Nanobody design against a DUF1840 domain-containing protein

Target, the DUF1840 domain-containing protein from Thiomicrospira: MIRFKTKNHADVVMHDGIAQTLIKKMGASGTIPSALDHGMLVEAIEKLSKAAQQPSAQATPQQEAVNLSQRAQPLLELLEAARDNNESVMWQKTNSF

Starting nanobody, numbered sequentially rather than by an antibody scheme: EVQLVESGGGLVQAGGSLRLFCAASGFTSDDFFTAWLRQAPGKRREWVALITSDGRTSYADSVKDRFTISRDNAKNTVSLQMNSLKPEDTAIYFCARFEFDGTTLWGQGTQVTVSS

In silico complex, binder last:
Amino acid sequence: MIRFKTKNHADVVMHDGIAQTLIKKMGASGTIPSALDHGMLVEAIEKLSKAAQQPSAQATPQQEAVNLSQRAQPLLELLEAARDNNESVMWQKTNSF
Amino acid sequence: EVQLVESGGGLVQAGGSLRLFCAASGFTSDDFFTAWLRQAPGKRREWVALITSDGRTSYADSVKDRFTISRDNAKNTVSLQMNSLKPEDTAIYFCARFEFDGTTLWGQGTQVTVSS
């Protein structure tokens, strides 16, 4: 499980595979642990939102039974909250919720 | 206010080594990440290496096995050992601290130039 944290929003926790996919869609390297400064969040939100709205990315779901739009929404909300509060976002591996 | 000061940058030939230092002064918290990022001319700032307060590390694929991040608890410093340097490692290297309260602190940056 990967936990995403920011100060003024509830944590977002998701499975490692989907988390790494979404992190790469934000334009980050996919490394865990990592973080984004508030100044990096505008671009990360744009890239993730664009990727989540591409139906062709979901056209071959043989290894993934995941709608990226649905899985990305909680993370997008956390990123937007951090952006709006000029705060950073951090994520790391966790064994608990 | 916590301040970060980078040092150790310079000019080095390809294949050489440098060690960067990031010294923190002022407030110390228990729950933070310290990271090194870099920015080459005309490129966006990219993530390089990160260490948690409890010592977990991560590295960008481009520097894995060549760079080592470590911290010295007694001196409140984090260092980046850079080995087998390549011209593409040329950049301004920034130290950043990501605090649990959502604050990010940045150093001024230190230039690393790797000549071929």

All structures and binding changes here are a computational model's predictions, not observations.

1. Is binding diminished in the Leu50→Glu variant? Yes, it is predicted to be. In the starting design, the first baseline, Leu50 of CDR2 rests against the target's Pro33 and Ser34. Glutamate yields no reliable pose, perhaps because a charge replaces a close nonpolar fit.

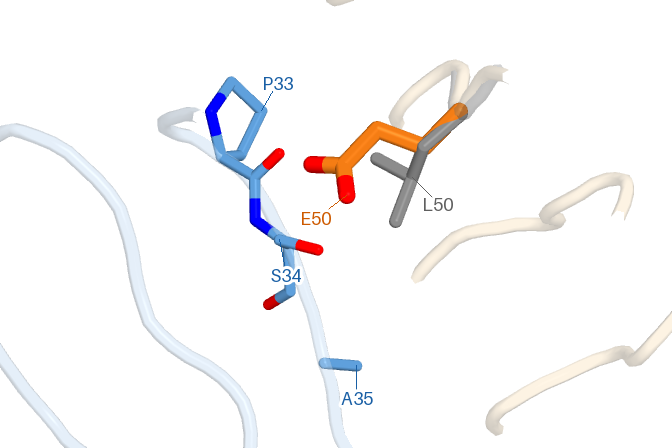
Leu50→Glu overlaid on the baseline pose near target Pro33, Ser34 and Ala35, with the old side chain gray, the new one orange and target residues blue. The close-ups each come from a single predicted structure, whose polar contacts are dashed; a bond that most other predictions lack is treated as absent in the text.

2. Phe98→Trp: good idea or bad idea for binding? Bad idea; predicted binding drops. Phe98 of CDR3 lies against the target's Ala35, Leu36, Asp37, Ser88 and Met90. Tryptophan leaves the pose uncertain, suggesting that its larger ring does not fit among them.

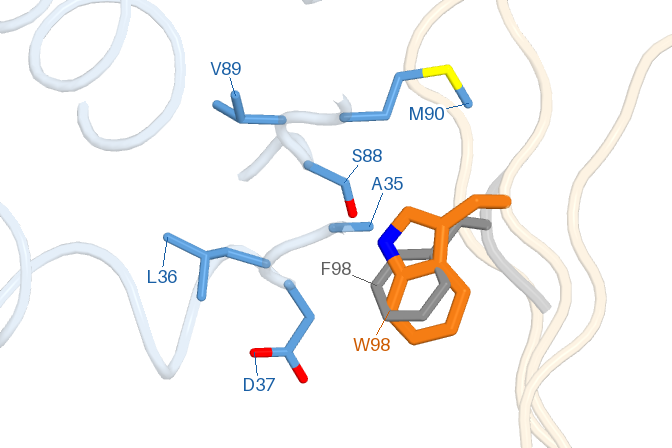
Phe98→Trp with target Ala35, Leu36, Asp37, Ser88 and Met90.

3. Does Ser58→Thr make a better or a worse binder? A worse one, by prediction. Ser58 of CDR2 touches the target's Pro33 and hydrogen-bonds to its backbone. Threonine keeps a hydroxyl but cannot be placed with confidence, so its extra methyl may crowd the site.

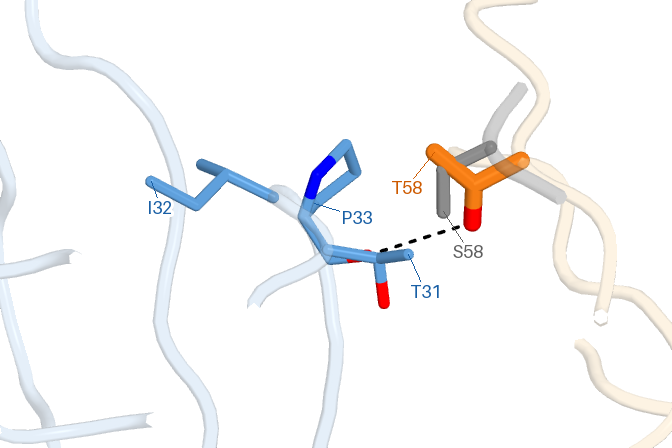
Ser58→Thr with target Thr31, Ile32 and Pro33.

4. Judge the Gly102→Ala variant: does binding drop? No, it holds steady in the model. Gly102 of CDR3 makes backbone hydrogen bonds to the target's Ser88, whereas alanine has no lasting contact. New bonds from binder Ser58 to target Thr31 and binder Thr104 to target Ser88 may compensate. The baseline keeps glycine.

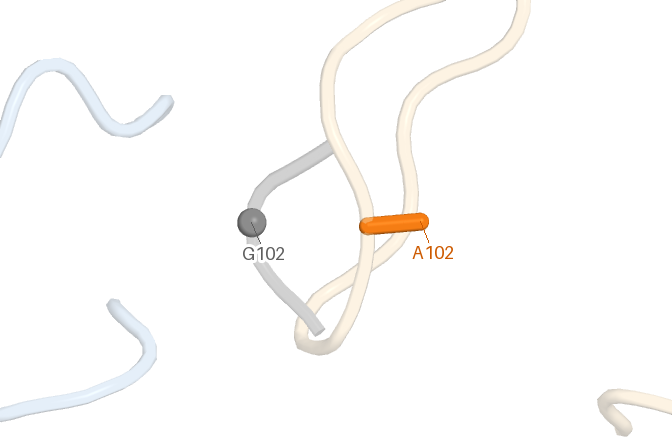
Gly102→Ala with the old binder overlaid on the new pose and no target residue close enough to draw.

5. Is binding diminished in the Thr104→Leu variant? Yes, the model predicts a decline. Thr104 of CDR3 sits against the target's Asp37 and hydrogen-bonds to it. Leucine has no hydroxyl to offer that acidic residue, which may explain why no dependable pose emerges.

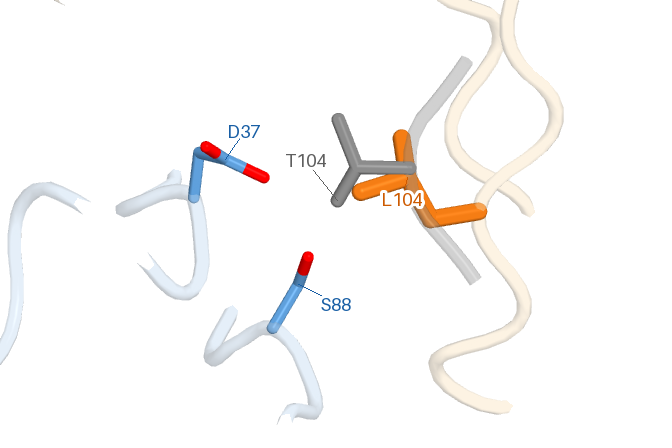
Thr104→Leu with target Asp37 and Ser88.

6. Is Asp101→Arg a good or a bad idea? Neither, really; computed binding holds steady. Asp101 of CDR3 only brushes the target's Lys7 and Glu87, and arginine brushes just Lys7, so charge seems to matter little here. Binder Thr104 gains a hydrogen bond to target Ser88 but stops packing against Asp37, and binder Gly102 loses its bonds to Ser88. The baseline is unchanged.

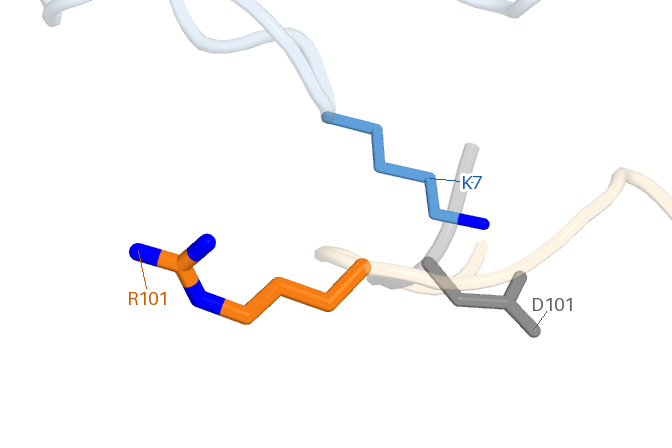
Asp101→Arg with target Lys7.

7. Do Thr57→Met and Ser58→Ile together make a better or a worse binder? A worse binder is predicted. In CDR2, Thr57 grazes the target's Pro33 while Ser58 bonds to its backbone, and the variant has no trustworthy pose. Isoleucine's bulk and missing hydroxyl are plausible causes, but the swaps cannot be separated.

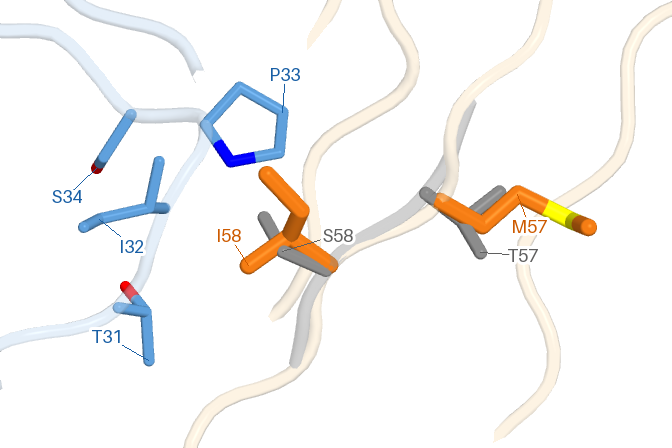
Thr57→Met and Ser58→Ile overlaid on the baseline pose near target Thr31 through Ser34.

8. Judge Ser58→Asp with Asp101→Glu: does binding drop? Yes, it is expected to, and the pose becomes unreliable. Aspartate lacks the hydroxyl that Ser58 offers the backbone of target Pro33. That seems a likelier cause than lengthening the binder's peripheral Asp101, though neither swap is tested alone.

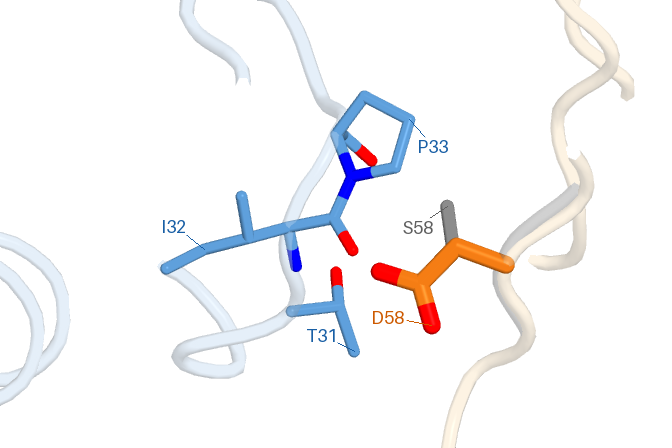
Ser58→Asp overlaid on the baseline pose near target Thr31, Ile32 and Pro33.

9. Is binding diminished by Phe33→His with Thr103→Ser? Yes, modelled binding weakens. The binder's Phe33, in CDR1, covers the target's Pro33, Ser34, Met90 and Gln92, while Thr103 of CDR3 hardly reaches target Ser88. No convincing pose remains. Histidine's smaller, more polar ring may cover that surface poorly, but either swap could contribute.

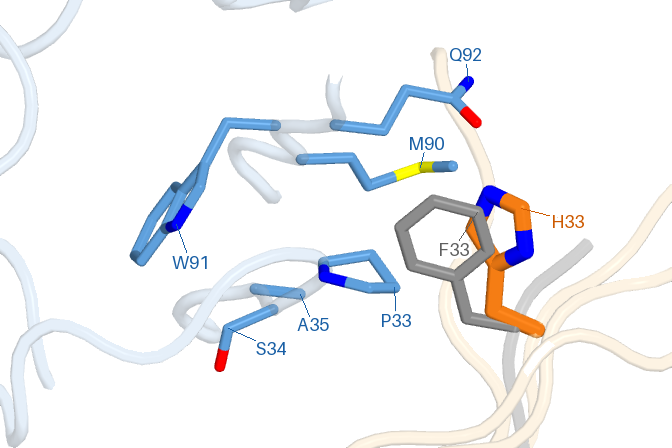
Phe33→His overlaid on the baseline pose near target Pro33, Ser34, Met90 and Gln92.

10. Arg56→Met with Phe98→Tyr: good idea or bad? Bad; predicted affinity falls, and the pose is uncertain. Methionine cannot reproduce the hydrogen bond from Arg56 of CDR2 to the target's Gln92. Tyrosine, like tryptophan earlier, enlarges the binder's well-surrounded Phe98. Either change could be responsible.

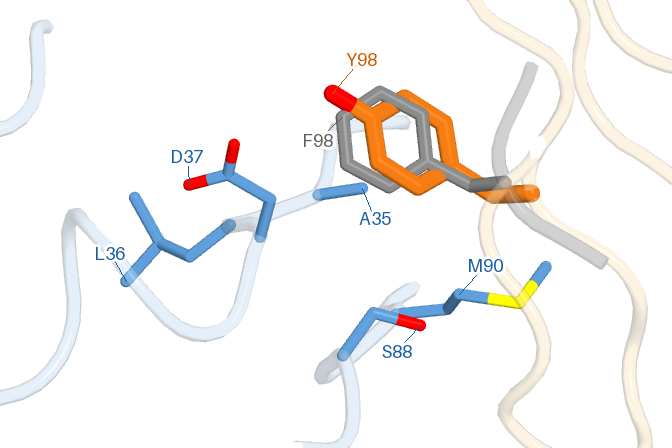
Phe98→Tyr with target Ala35, Leu36, Asp37, Ser88 and Met90.

11. Does Leu50→Met make a better or a worse binder? A worse one, the model says. Methionine is nonpolar, yet like glutamate it gives no reliable pose. The target's Pro33 and Ser34 may therefore need leucine's compact, branched shape as well as its hydrophobicity.

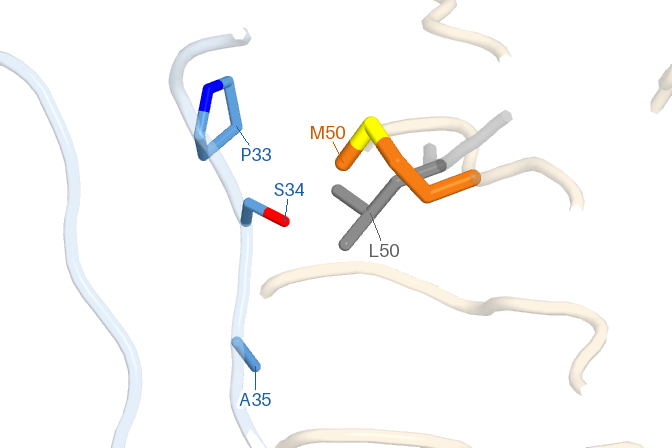
Leu50→Met with target Pro33, Ser34 and Ala35.

12. Judge the Arg56→Gln variant: does binding drop? No, predicted binding climbs sharply. Arginine's hydrogen bond to the target's Gln92 gives way to glutamine packing against target Pro33 and Lys93 and bonding to the Lys93 backbone. A shorter, neutral amide plausibly sits more easily beside that lysine. Target Gln92 now touches binder Thr52 and bonds to binder Asp54, although binder Phe33 leaves target Pro33 and Gly102 loses one bond to target Ser88. This variant becomes the baseline.

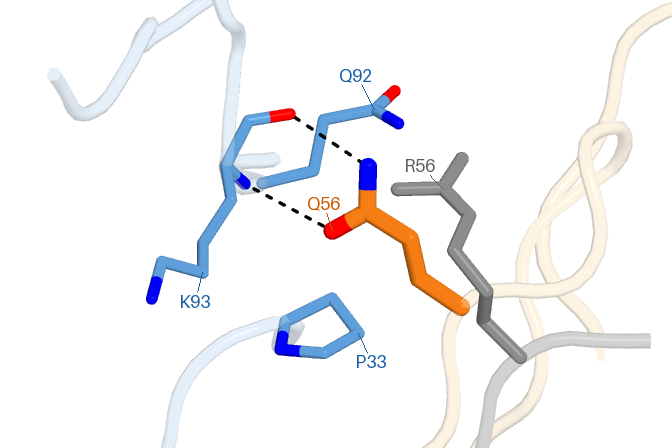
Arg56→Gln with target Pro33, Gln92 and Lys93.

13. Is binding diminished by Phe33→His with Thr52→Pro? Yes, greatly, according to the model. The baseline's Phe33 lies on target Met90, Trp91 and Gln92, and its Thr52 on target Pro33 and Gln92. The variant has no dependable pose. Histidine again shrinks the ring and proline may distort CDR2, but their shares are unknown.

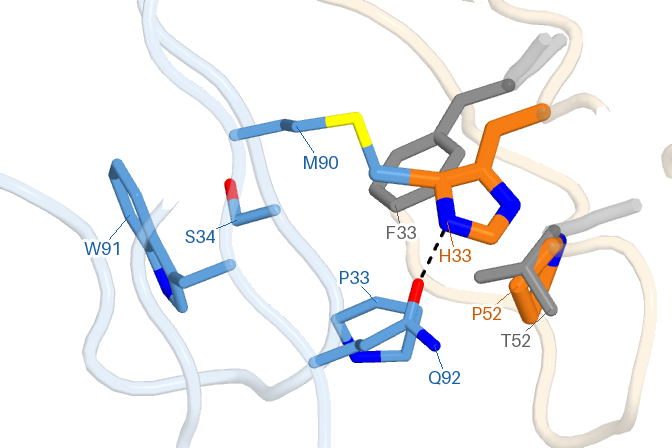
Phe33→His and Thr52→Pro with target Pro33, Ser34, Met90, Trp91 and Gln92.

14. Phe33→Tyr with Glu99→Met: good idea or bad? Good idea; predicted affinity rises. Tyrosine keeps the ring against target Met90, Trp91 and Gln92 and adds a hydrogen bond to Gln92. Position 99 of CDR3 only skims target Ser88 and Met90 either way. Binder Gln56 gains contact with target Gln92, Phe98 regains target Leu36, and framework Trp106 bonds to target Asp37. The new hydroxyl is an appealing explanation, though not isolated. Both swaps join the baseline.

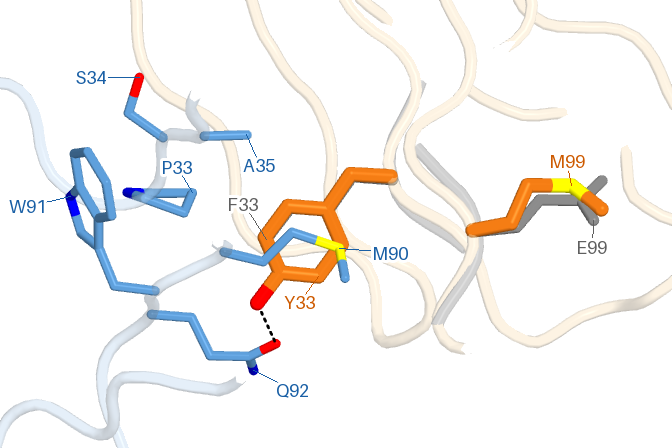
Phe33→Tyr and Glu99→Met with target Pro33, Ser34, Met90, Trp91 and Gln92.

15. Does Gln56→Glu make a better or a worse binder? A much worse one, by prediction. Glutamate still touches the target's Pro33 and forms a hydrogen bond to Gln92, but it loses the packing against Gln92 and Lys93 and the bond to the Lys93 backbone. The shapes are nearly identical, so the site seems to favor a neutral hydrogen-bond donor over an acid, despite the nearby lysine.

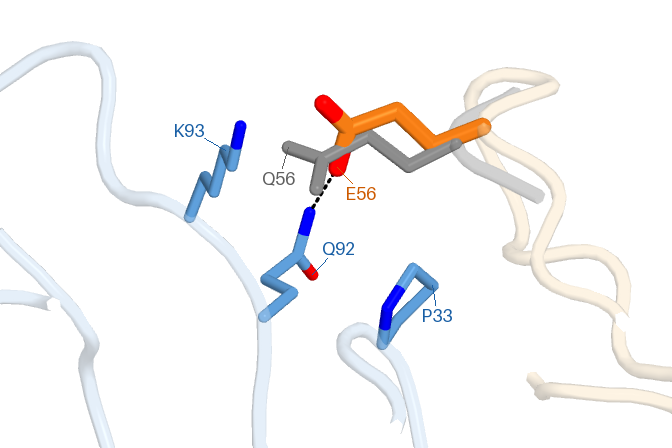
Gln56→Glu with target Pro33, Gln92 and Lys93.

16. Judge Thr52→Ile with Ser58→Trp: does binding drop? Yes, steeply in the model, with no credible pose. Both binder residues contact the target's Pro33, and Thr52 also meets Gln92. Each swap adds bulk and removes a hydroxyl, so crowding or loss of Ser58's backbone bond could be responsible.

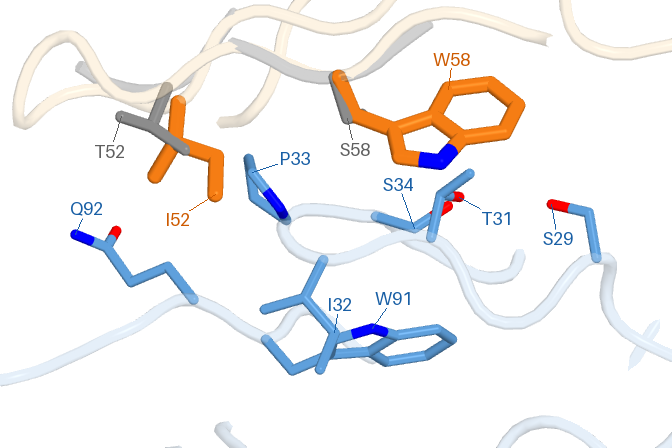
Thr52→Ile and Ser58→Trp overlaid on the baseline pose near target Thr31, Pro33, Ser34 and Gln92.

17. Is binding diminished by Ser53→Asp with Thr57→Asp? No, it is predicted to be enhanced. In CDR2, position 53 goes from no lasting contact to grazing the target's Gln92, while position 57 skims target Ile32 and Pro33 as before. Binder Tyr33 stops packing against target Trp91. These contacts do not explain the gain. Both swaps are carried forward.

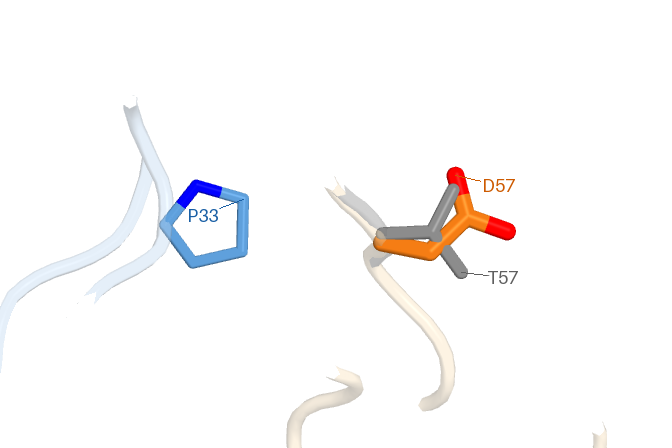
Thr57→Asp with target Pro33.

The best design overall carries Phe33→Tyr, Ser53→Asp, Gln56 in place of arginine, Thr57→Asp and Glu99→Met. It has a confidently modelled interface and is predicted to bind far better than the start.

Its sequence is: EVQLVESGGGLVQAGGSLRLFCAASGFTSDDFYTAWLRQAPGKRREWVALITDDGQDSYADSVKDRFTISRDNAKNTVSLQMNSLKPEDTAIYFCARFMFDGTTLWGQGTQVTVSS

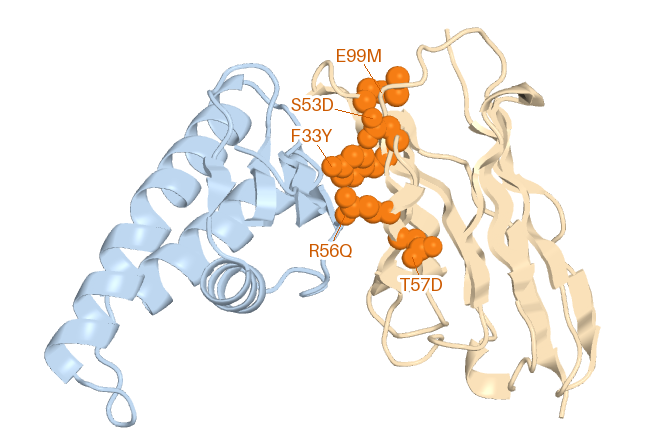
The whole final complex, with the target pale blue, the binder pale orange and side chains that differ from the start as orange spheres.

What does this target want from a binder? Around its Pro33 and its Met90 to Lys93 strand, the predictions favor an aromatic ring at binder position 33, with tyrosine able to bond to Gln92, and a neutral amide at 56 to reach the Lys93 backbone. They also favor keeping the binder's branched Leu50, small Thr52 and Ser58, and Asp54 as another partner for Gln92.

Around the target's Ala35 to Asp37, they favor phenylalanine at binder position 98, with Thr104 and Trp106 hydrogen-bonding to Asp37. Binder Phe100 covers target Lys5 and Met90, and framework Trp47 meets target Ser29, Ala35 and Met40, though neither is varied. Binder positions 53, 57, 99, 101 and 102 look more tolerant.

The predictions argue against anything larger than serine at binder position 58, glutamate or methionine at 50, glutamate at 56, a bigger ring at 98 and leucine at 104. Histidine at 33 also looks unfavorable, although it appears only alongside other swaps.